User: The target is a bacteriophage protein from Enterobacterales: MFIPTDILRAALLCVAGEKETREYLKGVYITPTHIKATDGRALVMMEHGCEVGNDIDGVFVFDGDIPDEAVEAEMTAIIADGGNWYAVHYDENEKPICSNMLELLDCQYPDFSKVLPPDPEQCDELPMFGAQLLALPYLMFRHGFGPVKFKPYGKRAPCQLLLDPATNHLYGNPFLVIMPLHSNAFELCQEALNEKGI
The starting binder is a nanobody, numbered sequentially along its chain: QVQLVESGGGLVQAGGSLRLSCAASRSIFSISIMGWYRQAPGKQRELVADILLMGITNYADSVKGRFTIARDNAKNTAYLQMNSLKPEDTAVYYCNAQIPGNKPESLWGQGTQVTVSS

Predicted complex (target, then binder):
């Protein structure tokens, strides 16, 4: 299976940190048609565009970030060899650059099909978001600094981020959703500061 | 101060049902993944069910189709509805609240015993 390296890199920005106890949140879910990732407060799903018959359907944990040597990689192959799994990164001339080791998890993965409520709720307050979540479209979509439209489904409900047509074309029609913070978020920040004795 | 308040465990006959509850403070619940783990004697603690902030759910294979996790954001409470209980579901069930992200933080309940008699 070959996946555009940029799509893979974008998905990896949405996985949970190393100290996450839920192993499935640390991996990317690769299906025959899509790549999916979530850390529990944001999610992304993209069409990877692999058209050949493939039967990869699994949650893969990477041994780290895609190496800096592969920053200009065009395509990444997900392959099994000798009982191990690898992501091999290729340049535009189909030459291998480097690889990541993968762990294929034996686990279930959340179903993204019902993450959004059927209809948006009207709300006279704008939702609040963590700055790291607001940065996701900038970090994920290297070639697109186009507009991002917010489609909130309510003050405490998921918010879909709608991307520009060029980004949708290049990144497999991203389905990108972020969760807002609770209305007491500034109070929580003050409590954390007081706890540190500052 | 901040704690998870668990309830709803007990003894039930095979094929029966129980509903576990886990209440948290609004400040913790509103930013947390809620879930249940269970631990039977001599076994490792295992994930039973999660419900993410965005409301999507994940289940262990052994409970899928029998157990349902839900969150009530108005009551800051998560629920585990356990139907068609089997003797192998006998364990201590622990509520978990986890703040997600690059520095995840967990809170654990004290545990509640579920015993399924044959």
């Amino acid at each position: 299976m070959f996946i555009p390296t940029d799509i893979l890199r974008a998905a990896l920005l949405c996985v949970a940190g190393e100290k996450e106890t839920r192993e499935y949140l640390k991996g990317v879910y690769i299906t025959p048609t899509h790549i999916k990732a979530t850390d529990g407060r944001a999610l992304v799903m993209m069409e990877h565009g692999c058209e050949v018959g493939n039967d990869i359907d699994g949650v893969f944990v990477f041994d780290g970030d895609i190496p800096d040597e592969a920053v200009e990689a065009e395509m990444t192959a997900i392959i099994a060899d000798g009982g191990n799994w690898y992501a091999v990164h290729y340049d535009e001339n189909e030459k291998p650059i480097c690889s990541n080791m993968l762990e294929l998890l034996d686990c279930q993965y959340p179903d993204f099909s019902k993450v959004l409520p059927p209809d948006p709720e009207q709300c006279d307050e704008l939702p609040m978001f963590g700055a790291q979540l607001l940065a996701l479209p900038y970090l994920m979509f290297r070639h697109g600094f186009g507009p991002v439209k917010f489609k909130p489904y309510g003050k405490r409900a998921p918010c879909q981020l709608l991307l520009d047509p060029a980004t949708n074309h290049l990144y497999g029609n991203p389905f990108l959703v972020i969760m807002p913070l609770h209305s007491n978020a500034f109070e929580l920040c003050q409590e954390a500061l007081n706890e540190k004795g500052i | 101060q901040v704690q998870l308040v668990e309830s709803g465990g007990g003894l039930v006959q095979a094929g029966g049902s129980l509903r576990l509850s886990c209440a948290a403070s609004r400040s913790i619940f509103s930013i947390s993944i809620m879930g249940w783990y269970r631990q039977a004697p001599g076994k490792q603690r295992e994930l039973v069910a999660d419900i993410l902030l965005m409301g999507i759910t994940n289940y262990a294979d052994s409970v899928k189709g029998r157990f349902t996790i839900a969150r009530d954001n108005a009551k800051n409470t998560a629920y585990l509805q356990m139907n068609s209980l089997k003797p192998e579901d006998t364990a201590v069930y622990y509520c978990n609240a986890q703040i997600p992200g690059n520095k995840p933080e967990s809170l654990w309940g004290q545990g509640t015993q579920v015993t399924v008699s044959s």
All structures and changes in binding here are predictions, not measurements.

Explain what Met54Phe+Gln98Asp+Asn102Val does to binding.

Reply: It is predicted to impair binding severely, so the starting binder remains the working design. Originally, Met54 in CDR2 nestles among the target's Gly40, Arg41, Ala42, Leu43, Val115 and Met179. In CDR3, Gln98 hydrogen-bonds to target Glu20, Thr21 and Arg22, while Asn102 only grazes the surface. The variant has no reliable pose, and the three effects cannot be separated.

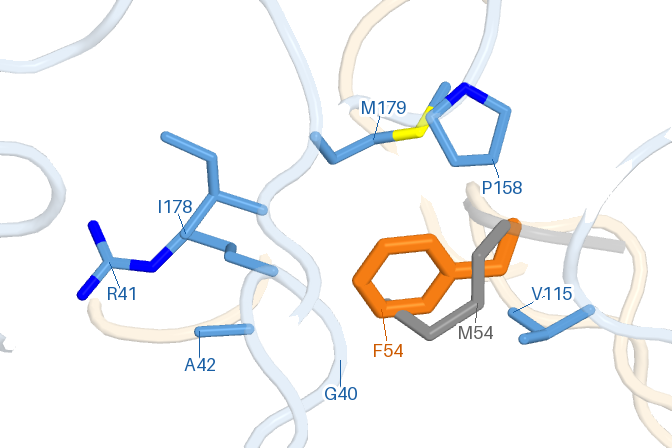
Met54Phe near target Ala42, Val115 and Met179, with the old side chain gray, the new one orange and target residues blue. Only one of the repeated predictions is pictured each time, with dashes for its possible hydrogen bonds; the text follows the consensus of the predictions, so the two can differ.

User: How does binding shift, if at all, with Arg26Asn+Leu53Tyr+Ile56Asp?

Reply: Predicted binding shifts sharply downward, with no dependable pose. Arg26 in CDR1 starts with little contact, but CDR2's Leu53 rests against target Arg41 and Met179, and Ile56 against target Pro110, Phe112 and Val115. Placing a charged aspartate on that hydrophobic patch is one plausible cost.

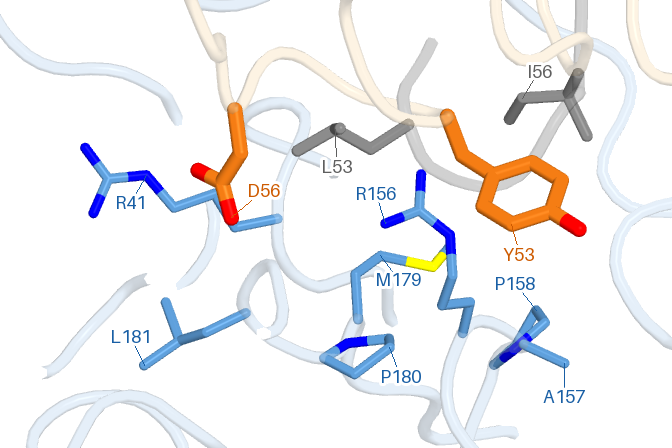
Leu53Tyr and Ile56Asp, with target Arg41, Pro158 and Met179.

User: Following Ile56Asn+Asn96Trp+Pro104Trp, how does the binder compare with the working design?

Reply: It is predicted to bind far worse, and cannot be placed with confidence. Position 56 turns polar, while bulky tryptophans replace CDR3's Asn96, which hydrogen-bonds to target Arg22, and Pro104, which lies against target Lys19 and Glu20. Lost hydrophobic contact or crowding could be responsible.

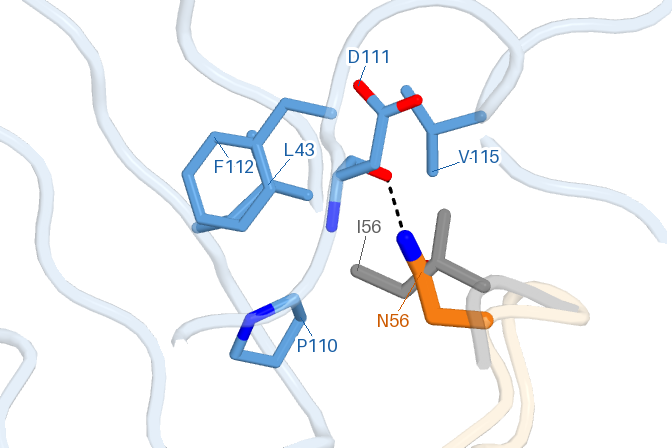
Ile56Asn beside target Pro110, Phe112 and Val115.

User: Is Gln98Asp alone a gain or a loss?

Reply: Seemingly a large loss, as the prediction yields no trustworthy pose. Aspartate is shorter than glutamine, lacks its hydrogen-bond-donating amide and brings negative charge toward target Glu20, so repulsion is a likely contributor. This mutation could by itself explain the first design's drop.

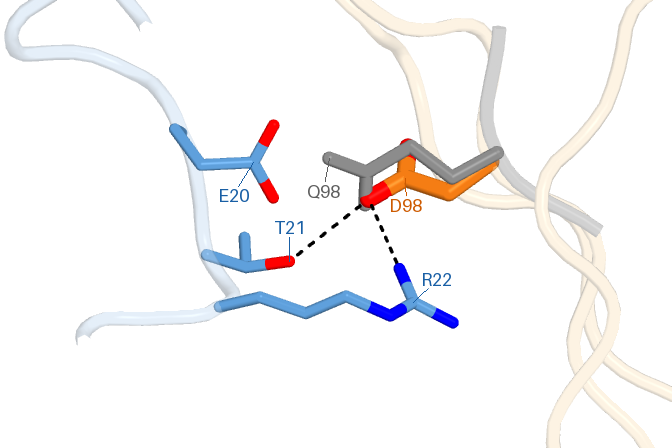
Gln98Asp beside target Glu20, Thr21 and Arg22.

User: How does Phe29Leu stack up against the working design?

Reply: Far ahead in predicted binding, and it becomes the working design. Phe29 in CDR1 has no stable contact, whereas Leu29 settles against the target's helical Ala185, Leu188 and Cys189 and forms a backbone hydrogen bond with target His182. The smaller, branched side chain appears to seat the loop better.

Nearby, binder Arg26 gains a salt bridge to target Glu195, and Ser32 meets target Gly40 and Arg41. Binder Ser30 and Asn58 give up some contact.

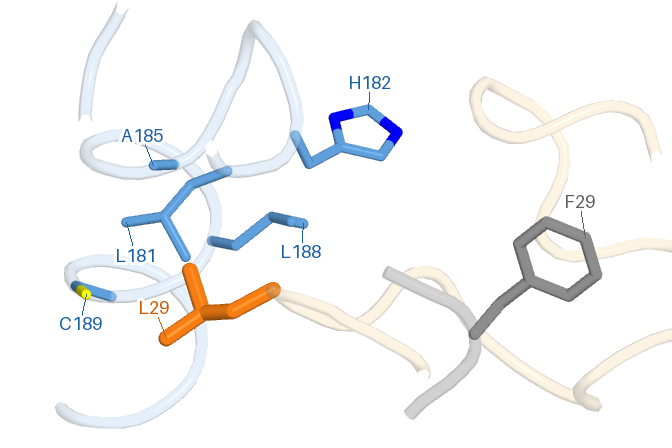
Phe29Leu near target His182, Ala185, Leu188 and Cys189, with the old binder laid onto the new pose.

User: Will Ser32Lys+Leu53Phe+Ile56Leu let the binder engage the target more strongly?

Reply: No, much less strongly, by prediction. Phe53 keeps leucine's contacts, and Leu56 keeps isoleucine's while adding target Lys114. Lys32 trades target Gly40 for Asp39 and stays beside the similarly charged Arg41. Meanwhile, binder Leu29 loses its hold on target His182, Leu188 and Cys189. That displacement may be the cost, though which mutation causes it is unclear.

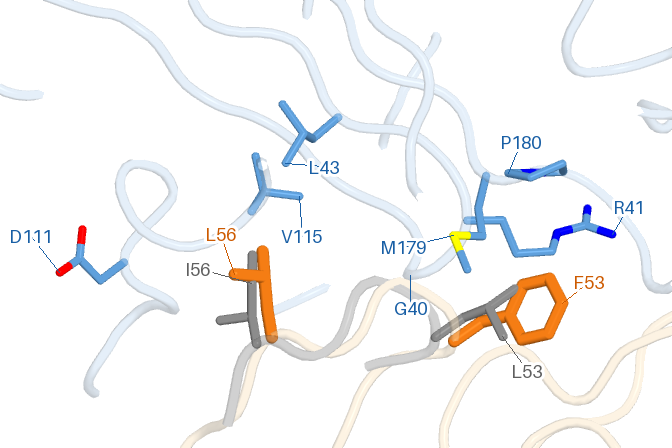
Ile56Leu and Leu53Phe, with target Arg41, Val115 and Met179.

User: Explain what Leu29Trp+Ile33Leu+Asp50Ala does to binding.

Reply: It greatly impairs predicted binding, leaving no convincing pose. Tryptophan may be too large for leucine's place against the helix. Changing CDR1's Ile33 reshapes a side chain touching target Arg22 and Leu25. Alanine cannot supply the salt bridge to target Arg22 or the hydrogen bond to Tyr24 that CDR2's Asp50 provides.

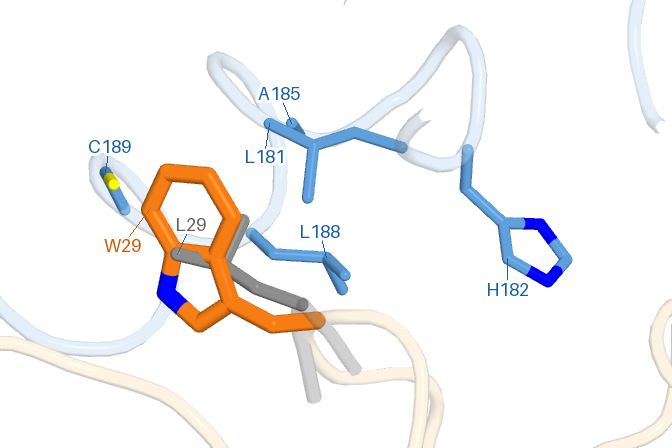
Leu29Trp beside target Ala185, Leu188 and Cys189.

User: Which way does binding shift, if at all, with Ser32Met+Tyr59Leu+Ser106Pro?

Reply: Steeply downward in the prediction. Ser32 fits against target Gly40 and Arg41, but methionine finds no lasting contact. CDR2's position 59 stays marginal, and CDR3's Pro106 comes to rest on target Thr21. Binder Ser27 leaves target Leu188, and hydrogen bonds disappear between binder Leu29 and target His182, and binder Tyr37 and target Thr21. A long side chain at 32 may unsettle CDR1, though it is not tested alone.

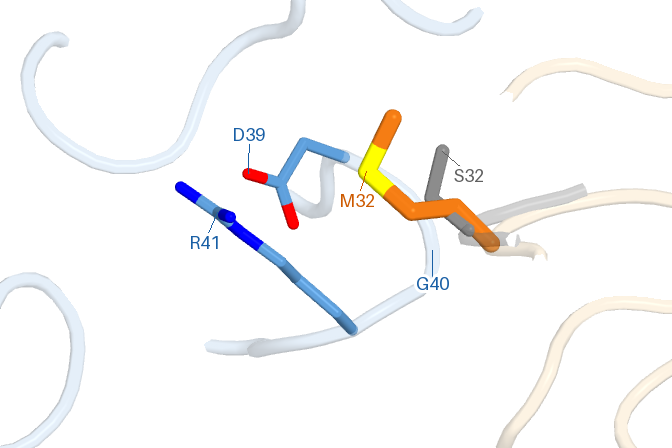
Ser32Met near target Asp39, Gly40 and Arg41.

User: Following Gly101Leu, how does the binder compare with the working design?

Reply: It is expected to bind worse. This CDR3 position only brushes the target with either residue. The losses lie elsewhere: binder Asn58 and Asn102 drop their hydrogen bonds to target Tyr24 and Gln132, respectively, and Pro104 leaves target Lys19. Glycine may permit a loop shape that leucine disfavors.

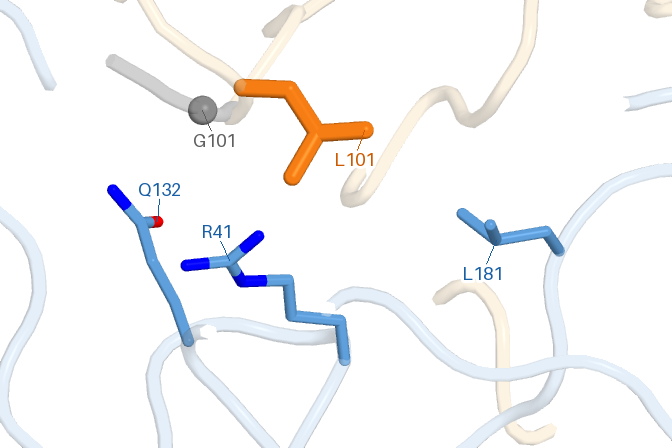
Gly101Leu near target Arg41, Gln132 and Leu181.

User: Is Ile28Val+Ile33Val+Met54Phe a gain or a loss?

Reply: A predicted gain, and all three mutations enter the working design. Val28 stays peripheral, and Val33 preserves the contacts with target Arg22 and Leu25. Phe54 keeps methionine's partners and also reaches target Val177. Binder Leu52 picks up target Pro110, while Ile56 loses target Phe112 and Asn58 loses its hydrogen bond to target Tyr24. The ring may fill its largely hydrophobic pocket well, but the gain belongs to the set.

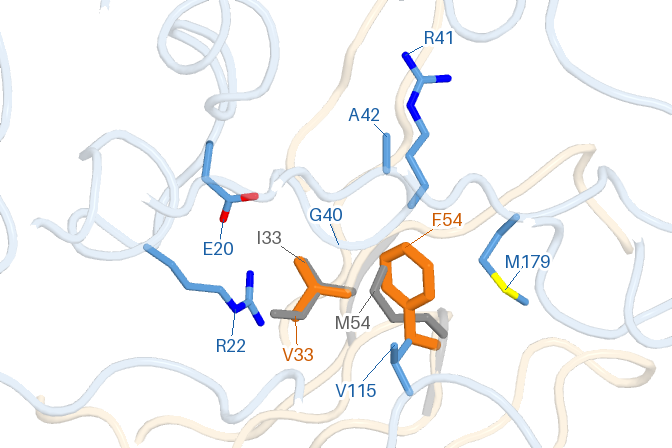
Met54Phe and Ile33Val, with target Arg22, Ala42, Val115 and Met179.

User: How does Ser27Thr+Val28Leu+Leu29Phe stack up against the working design?

Reply: Far behind in predicted binding, with no credible pose. All three enlarge CDR1 side chains near target Leu188, which Ser27 and Leu29 touch and Val28 skims. Restoring phenylalanine reverses the earlier favorable mutation, making it the main suspect, although its neighbors may contribute.

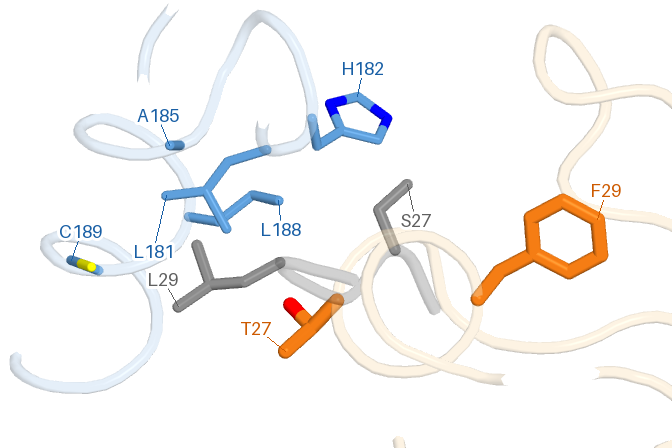
Leu29Phe and Ser27Thr near target Ala185, Leu188 and Cys189, with the variant laid onto the earlier design's pose.

User: Will Gly35Arg+Asp50Pro+Ile56Glu let the binder engage the target more strongly?

Reply: No, the prediction is much weaker binding and no settled pose. Arginine adds bulk and positive charge where binder Gly35 lies just by target Arg22. Proline removes the acid that pairs with that same Arg22, and glutamate puts a charge where Ile56 meets target Pro110 and Val115. Any of these could hurt.

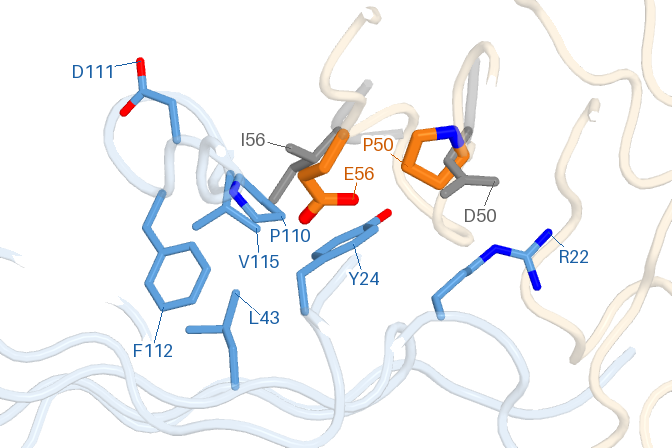
Ile56Glu and Asp50Pro near target Arg22, Tyr24, Pro110 and Val115, with the variant laid onto the earlier design's pose.

User: Explain what Leu29Phe+Gln98Asp+Ser106Asn does to binding.

Reply: It impairs predicted binding. Phe29 reaches the target helix here, but without the backbone bond to His182, and binder Ser27 loses target Leu188. Asp98 sits close to the like charge of target Glu20, and binder Asn102 and Pro104 lose their partners. Asn106 adds a hydrogen bond to target Thr21, and Phe54 and Ile56 broaden their contacts, but these apparently do not compensate.

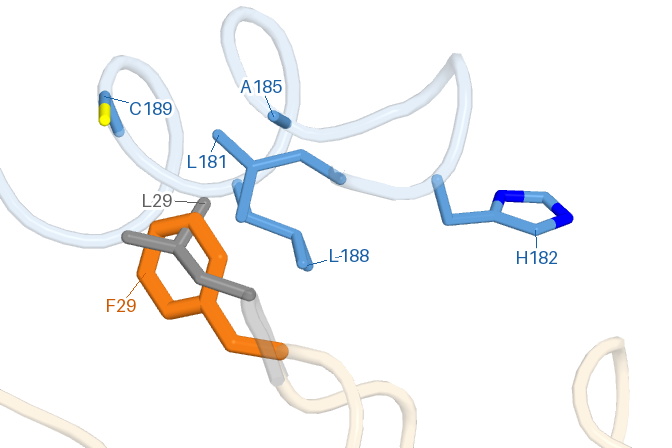
Leu29Phe beside target His182, Ala185, Leu188 and Cys189.

User: How does binding shift, if at all, with Gln98Arg?

Reply: Predicted binding hardly shifts, so Gln98 stays. In the working design, glutamine simply rests against target Glu20. Arginine keeps that contact, adds target Lys19 and hydrogen-bonds to the backbone of target Glu18. The cost of ordering a long, flexible side chain may offset those additions.

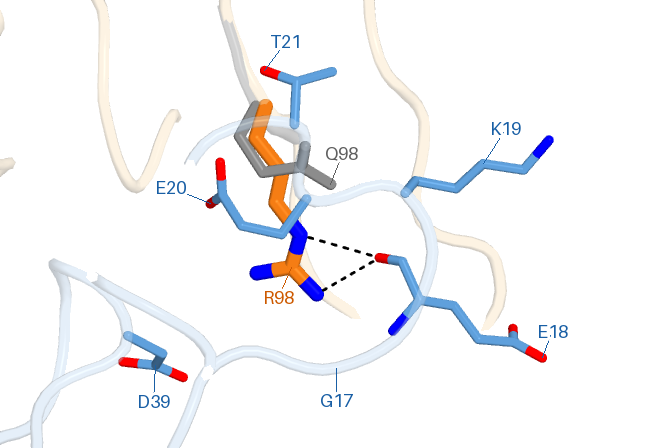
Gln98Arg beside target Glu18, Lys19 and Glu20.

User: Following Arg26Tyr+Leu29Thr+Ile56Arg, how does the binder compare with the working design?

Reply: It is predicted to bind far worse, and its placement is uncertain. Tyrosine cannot make Arg26's salt bridge with target Glu195, threonine offers the target helix less hydrophobic surface than leucine, and arginine brings charge to target Pro110 and Val115. Their individual costs are unknown.

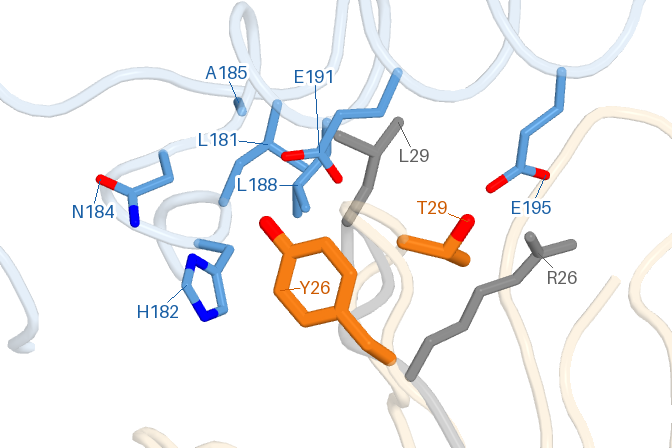
Leu29Thr and Arg26Tyr near target Ala185, Leu188 and Glu195, with the variant laid onto the earlier design's pose.

User: Is Phe54Leu+Gln98Asn+Ser106Asn a gain or a loss?

Reply: Seemingly neither; the prediction is a wash, and the working design stands. Leu54 loses target Val177 but keeps the rest of the pocket and adds a backbone hydrogen bond to target Gly40. Asn98 still touches target Glu20, and Asn106 hydrogen-bonds to the backbone of target Lys19. Binder Leu29 loses its bond to target His182, suggesting that bond is not essential. Since asparagine is about aspartate's size, its tolerance here points to charge as Asp98's problem.

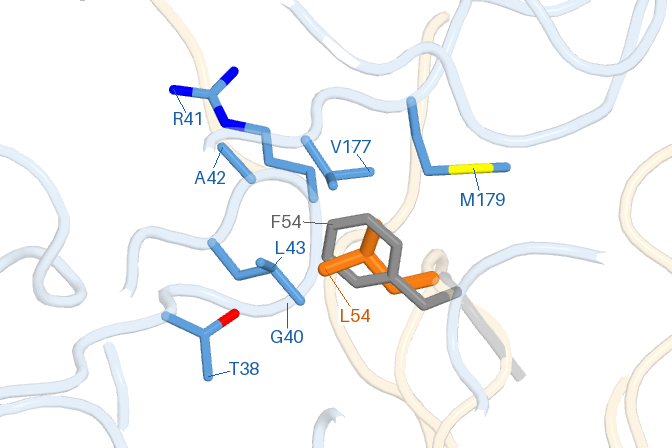
Phe54Leu among target Gly40, Ala42, Leu43, Val177 and Met179.

User: Which design is best overall?

Reply: The one carrying Ile28Val+Phe29Leu+Ile33Val+Met54Phe, which has a confidently modelled interface and far better predicted binding than the start: QVQLVESGGGLVQAGGSLRLSCAASRSVLSISVMGWYRQAPGKQRELVADILLFGITNYADSVKGRFTIARDNAKNTAYLQMNSLKPEDTAVYYCNAQIPGNKPESLWGQGTQVTVSS

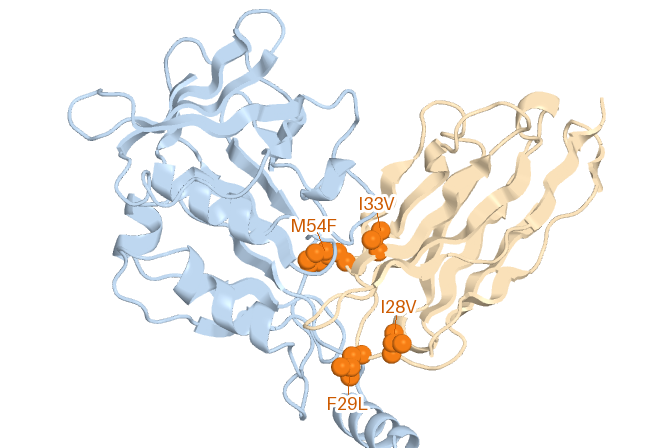
The whole final complex, with the target pale blue, the binder pale orange and side chains that differ from the start as orange spheres.

User: What does this target want from a binder?

Reply: The predictions most clearly favor leucine at binder position 29, against target Ala185, Leu188 and Cys189. They also favor a hydrophobic residue at 54 for the pocket around target Ala42, Leu43, Val115 and Met179, with phenylalanine in the best design and leucine tolerated alongside other mutations.

Evidence from combined mutations supports keeping Ile56 against target Pro110 and Val115, a small Ser32 by target Gly40 and Arg41, and two salt bridges: binder Asp50 to target Arg22, and binder Arg26 to target Glu195. Designs with polar or charged residues at 56, or long ones at 32, all fare poorly.

In CDR3, the predictions favor keeping Gly101 and an amide or arginine at 98. Above all there, they argue against an acidic side chain facing target Glu20.